Biochemist: What is the target, and where does the antibody sit?

Structural biologist: It is a bacterial DUF4160 domain-containing protein, possibly just one domain of it. The site spans the N-terminal strands and neighbouring loops. All structures and outcomes here are computed, with designs ranked on their predicted interfaces rather than on measured binding.

Biochemist: The target sequence is MPTLRIDGYKFRFYSSDQLEPQHVHVLRDKNVAKIWLRPVSVQYNRGYRSEELNAILRLTRENQAVLLEAWYGYFSK

The starting Fv, numbered sequentially along each chain, is VH: EVQLVESGGGVVQPGGSLRLSCVASGFTFSSSAMNWVRQAPGKGLEWVAFVKADGSLKYYAESVRGRFTISRDDSKNTVFLQMDSLRPEDTAIYYCAKEDGDEYLGVSNEVLDHWGQGTLVTVSS VL: QSALTQPASVSGSPGQSITISCTGTTSEVRSLDYLSWYQQHPGKAPKAIIFDASNRPSGISNRFSGSKFGNTASLTISGLQAEDEADYYCAADAGSQPWLFGGGTKVTVL

The first step makes VL Arg30→Ser and VL Asp93→Leu. What happens?

Structural biologist: It scores level with the start, which remains the incumbent. Arg30 lay against target Tyr14 and paired with Asp17, while Asp93 formed salt bridges to Lys10 and Arg12. The variant docks differently, with Ser30 grazing target Arg46 and Leu93 brushing Lys30 and Val32, so the tie doesn't show that the old contacts are dispensable.

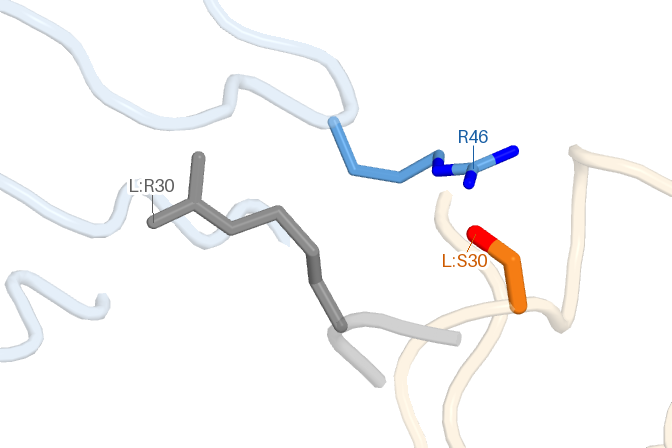
VL Arg30→Ser near target Arg46, with the old binder overlaid on the new pose, the old side chain gray, the new one orange and target residues blue. These views use one predicted model apiece and draw its polar contacts as dashes; a bond that most other predictions lack is treated as absent in the text.

Biochemist: What about VH Leu57→Asp with VH Glu99→Asp?

Structural biologist: That ranks lower, with no reliable docking. Leu57 rested against target Gly8, and Glu99 paired with Arg5. Aspartate keeps the charge at 99 but may fall short of the arginine, though either mutation could be responsible.

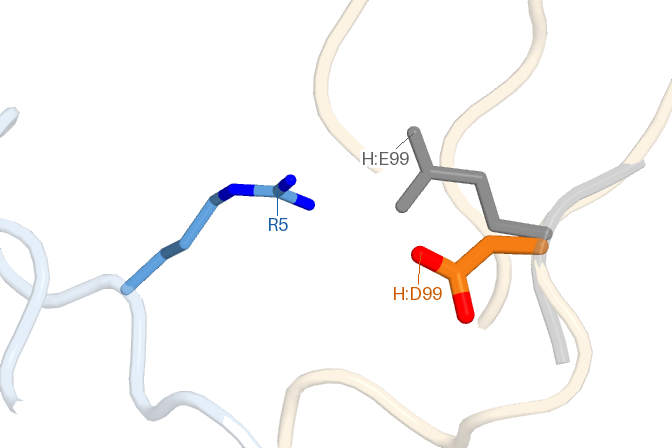
VH Glu99→Asp beside target Arg5, overlaid on the earlier pose.

Biochemist: And VL Arg30→Asn with VL Pro98→Tyr?

Structural biologist: The ranking hardly moves, so neither is kept. Asn30 still meets target Tyr14 and trades the Asp17 salt bridge for a hydrogen bond to Ser16. Pro98 skimmed target Lys10, whereas Tyr98 finds no lasting partner. VL Gln97 gains contacts with target Gly8 and Lys10, but packing is lost elsewhere, perhaps evening things out.

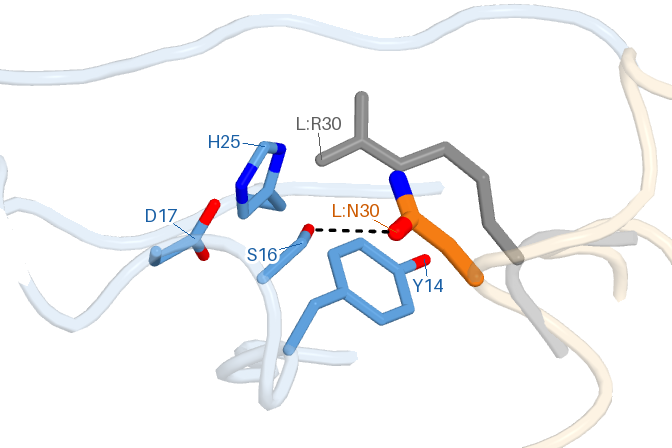
VL Arg30→Asn with target Tyr14, Ser16, Asp17 and His25.

Biochemist: Next come VH Glu99→Gly and VL Arg30→Phe.

Structural biologist: They score below the incumbent, and the complex is too uncertain to read. Glycine cannot pair with target Arg5, nor phenylalanine with Asp17. Since other replacements of Arg30 appear in level-scoring designs, I suspect the lost glutamate more.

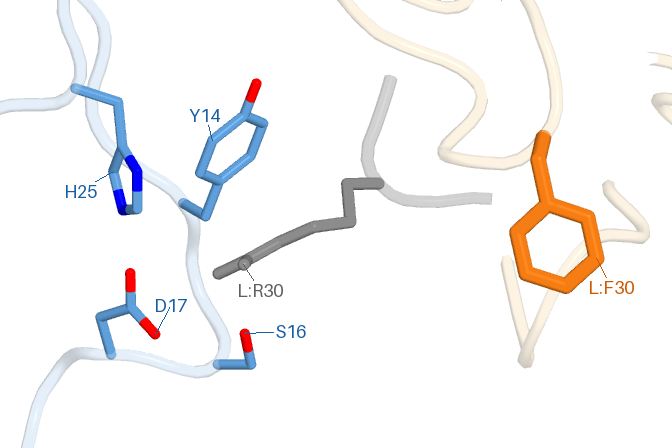
VL Arg30→Phe overlaid on the earlier pose, near target Tyr14, Ser16, Asp17 and His25.

Biochemist: How do VH Ser108→Val and VL Gly95→Asn fare?

Structural biologist: About the same as the incumbent, which stays. Val108 preserves the main-chain hydrogen bond to target Thr3, which needs no particular side chain, and adds packing against Thr3 and Arg5. Asn95 loses glycine's faint touch on target Asp29, and VH Leu57 leaves Gly8.

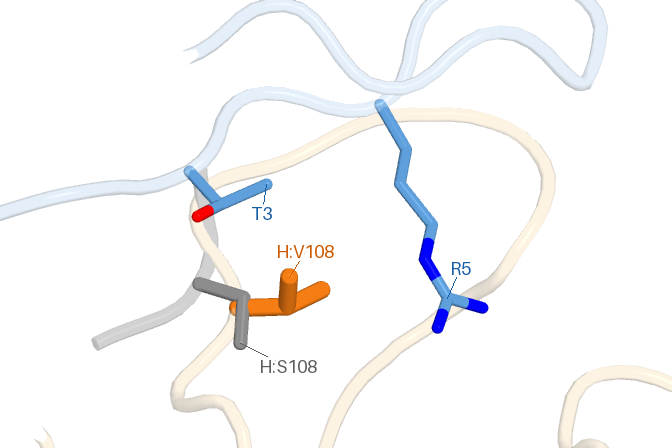
VH Ser108→Val with target Thr3 and Arg5.

Biochemist: Then VH Gly106→Arg with VL Gly95→Lys?

Structural biologist: This pair ranks lower and yields no dependable pose. Gly106 hydrogen-bonded to target Arg5 through both backbones, and Gly95 sat lightly by Asp29. Adding bulk and positive charge near Arg5 is plausibly unfavourable, but the lysine may contribute too.

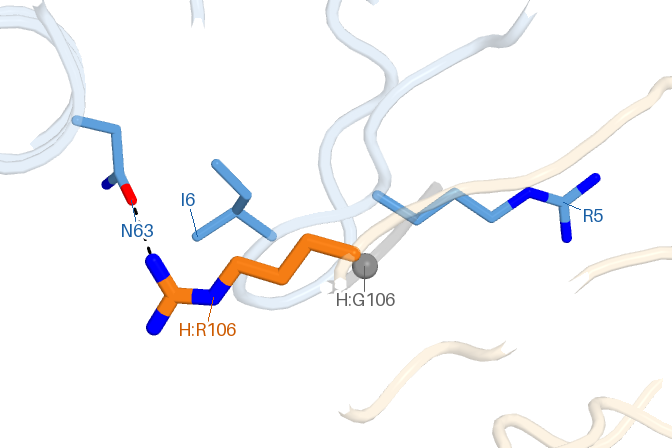
VH Gly106→Arg with target Arg5, Ile6 and Asn63.

Biochemist: What comes of VH Glu110→Leu and VL Arg30→Gly?

Structural biologist: The design scores below the incumbent, with its placement unresolved. Glu110 hydrogen-bonded to target Thr3 and bridged Arg5 and Arg12, none of which leucine can do. Glycine also strips away the side chain that met target Tyr14 and Asp17.

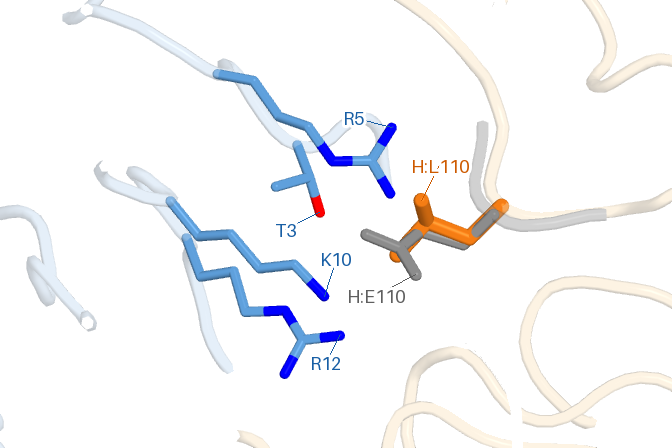
VH Glu110→Leu overlaid on the earlier pose, among target Thr3, Arg5, Lys10 and Arg12.

Biochemist: And VH Ser108→Asn plus VL Tyr34→Arg?

Structural biologist: It ranks lower, without a trustworthy complex. Tyr34 nestled among target Met1, Arg12 and Tyr14 and hydrogen-bonded to the Phe13 backbone. Arginine replaces that ring with a positive charge beside Arg12, a likely cost. Asn108 could in principle keep the backbone bond to Thr3.

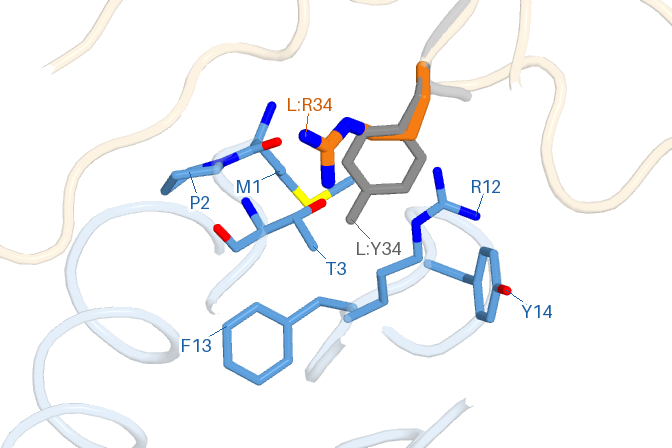
VL Tyr34→Arg overlaid on the earlier pose, with target Met1, Arg12, Phe13 and Tyr14.

Biochemist: How about VH Asn109→Lys and VL Asp93→Glu?

Structural biologist: These score below the incumbent, and the docking is uncertain. Asn109 only brushed target Pro2, while Asp93 paired with Lys10 and Arg12. Glutamate may be too long there, or the new lysine may be unwelcome near this basic surface.

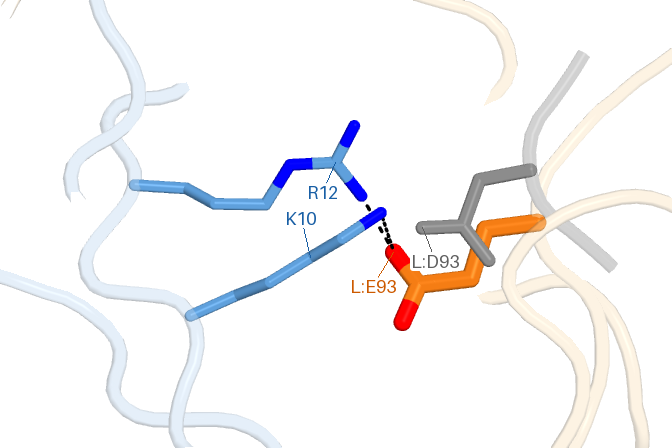
VL Asp93→Glu with target Lys10 and Arg12.

Biochemist: Now VH Gly106→Ala with VL Asp33→His.

Structural biologist: The variant ranks lower and has no convincing pose. Asp33 lay against target Tyr14 and hydrogen-bonded to Ser15, including its backbone, an arrangement histidine may not reproduce. Alanine might also disturb the loop shape that lets position 106 meet the Arg5 backbone.

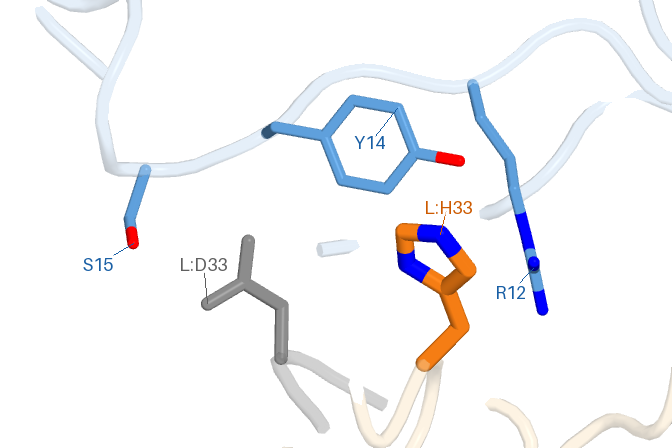
VL Asp33→His overlaid on the earlier pose, with target Arg12, Tyr14 and Ser15.

Biochemist: What do VH Leu57→Glu and VL Gly95→Ile give?

Structural biologist: A design that scores far above the incumbent and replaces it. Where leucine merely leaned on target Gly8, Glu57 hydrogen-bonds to the backbone of Asp7 and Gly8. Ile95 turns a glancing contact into packing against target Asp29 and Lys30. VH Lys52 also gains a bond to the Arg5 backbone, and VL Arg30 leaves Tyr14 and bonds to the Asp29 backbone. Both target loops seem better held, though the credit can't be divided.

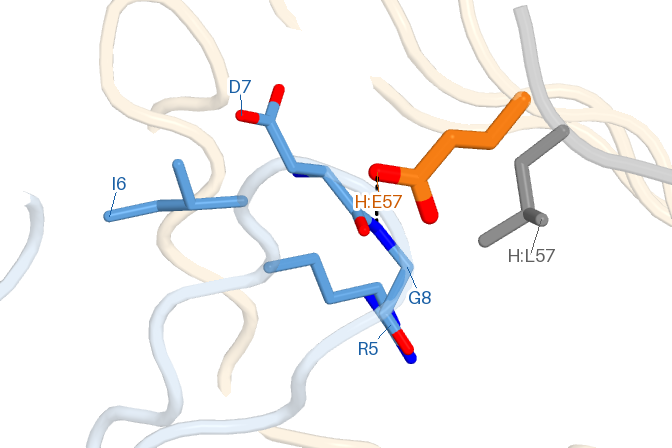
VH Leu57→Glu with target Arg5, Ile6, Asp7 and Gly8.

Biochemist: On that background, what about VH Ser108→Trp and VL Ser31→Leu?

Structural biologist: They rank far lower, with no credible docking. Ser108 was backbone-bonded to target Thr3, and Ser31 sat against Tyr14. Valine was accommodated at 108, but tryptophan may be too big, and leucine could crowd the tyrosine.

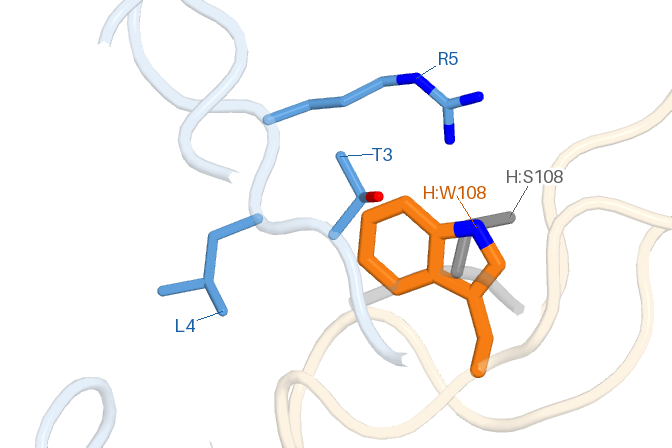
VH Ser108→Trp overlaid on the earlier pose, by target Thr3, Leu4 and Arg5.

Biochemist: And VH Glu57→Asn with VH Glu103→Asp?

Structural biologist: That scores far below the incumbent, leaving the pose in doubt. Both side chains get shorter, so Asn57, now also uncharged, may miss the backbone of target Asp7 and Gly8, and Asp103 may miss the salt bridge Glu103 made with Arg5.

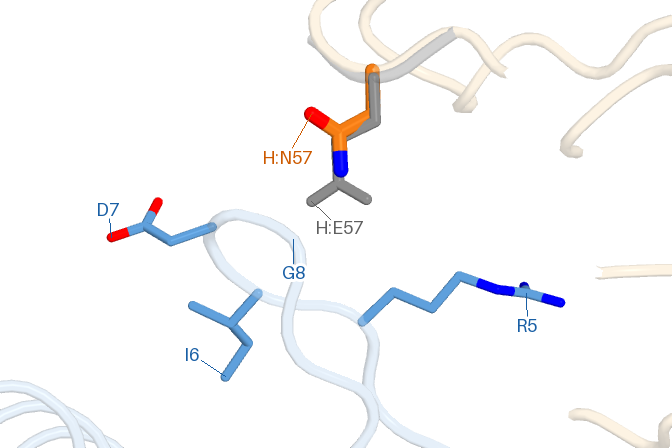
VH Glu57→Asn overlaid on the earlier pose, with target Arg5, Ile6, Asp7 and Gly8.

Biochemist: What happens with VH Ala33→Asp and VH Ala53→Ser?

Structural biologist: The design ranks higher and becomes the incumbent. Neither alanine had a consistent target contact. Asp33 now forms a salt bridge with target Arg5, while Ser53 still has no partner, and VH Leu105 gains packing against Ala70. The new charge pair is the likeliest explanation, although it isn't tested alone.

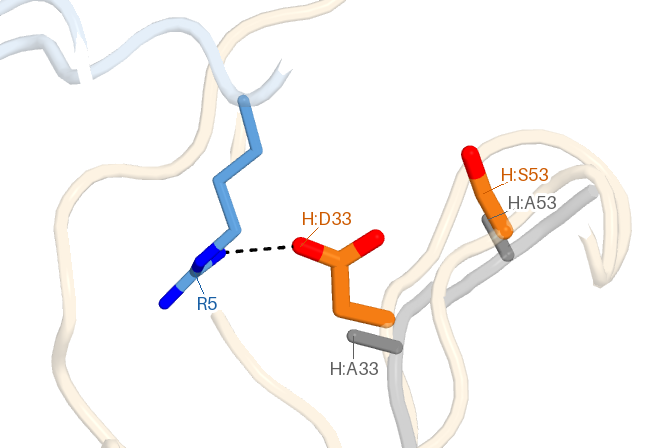
VH Ala33→Asp and VH Ala53→Ser with target Arg5.

Biochemist: Then VH Tyr104→Val with VL Asp93→Gly?

Structural biologist: It ranks far lower, and the prediction settles on no clear arrangement. Tyr104 only skimmed target Glu69, but Asp93 paired with Lys10 and Arg12. Losing those bridges probably hurts in this pose, though the tyrosine might help shape its loop.

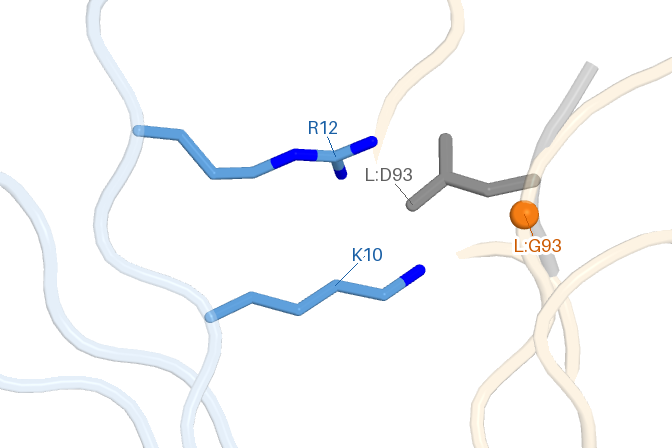
VL Asp93→Gly with target Lys10 and Arg12.

Biochemist: So which design comes out best?

Structural biologist: The one carrying VH Ala33→Asp, Ala53→Ser and Leu57→Glu with VL Gly95→Ile. It scores far above the start, and its predicted interface is moderately confident.

Its sequence is VH: EVQLVESGGGVVQPGGSLRLSCVASGFTFSSSDMNWVRQAPGKGLEWVAFVKSDGSEKYYAESVRGRFTISRDDSKNTVFLQMDSLRPEDTAIYYCAKEDGDEYLGVSNEVLDHWGQGTLVTVSS VL: QSALTQPASVSGSPGQSITISCTGTTSEVRSLDYLSWYQQHPGKAPKAIIFDASNRPSGISNRFSGSKFGNTASLTISGLQAEDEADYYCAADAISQPWLFGGGTKVTVL

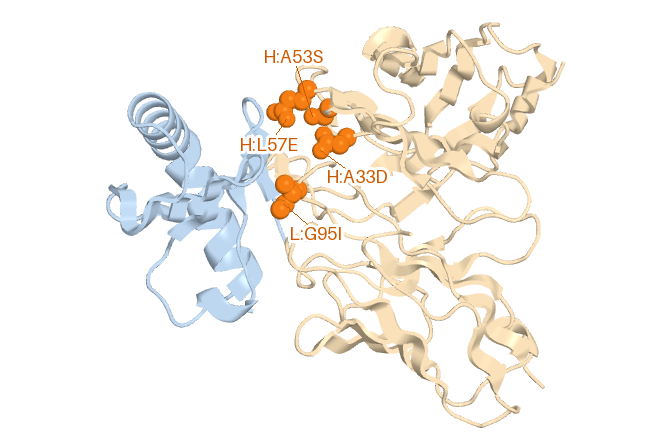
The whole final complex, with the target pale blue, the binder pale orange and side chains that differ from the start as orange spheres.

Biochemist: What does this target want from a binder?

Structural biologist: The predictions favor acidic side chains around its basic strands: VH Asp33, Glu99 and Glu110 at target Arg5, and VH Glu110 and VL Asp93 at Lys10 and Arg12. They also favor bonds to exposed target backbone, from VH Glu57 to Asp7 and Gly8, from a modestly sized VH residue 108 to Thr3, and from VL Asp33 and Asp52 to Ser15 and Met1.

Packing comes from aromatic VH Phe50 against target Arg5 and VL Tyr34 among Met1, Arg12 and Tyr14. Aliphatic side chains cover the rest, with VH Val107 at the target's N-terminus, VH Leu105 at the helix around Ala70, and VL Ile95 at Asp29 and Lys30.

Since the mutations come in pairs, the cautions are tentative. The predictions argue against removing or resizing the acids that meet the basic patch, adding positive charge near it, replacing VH Gly106, or putting great bulk at VH 108.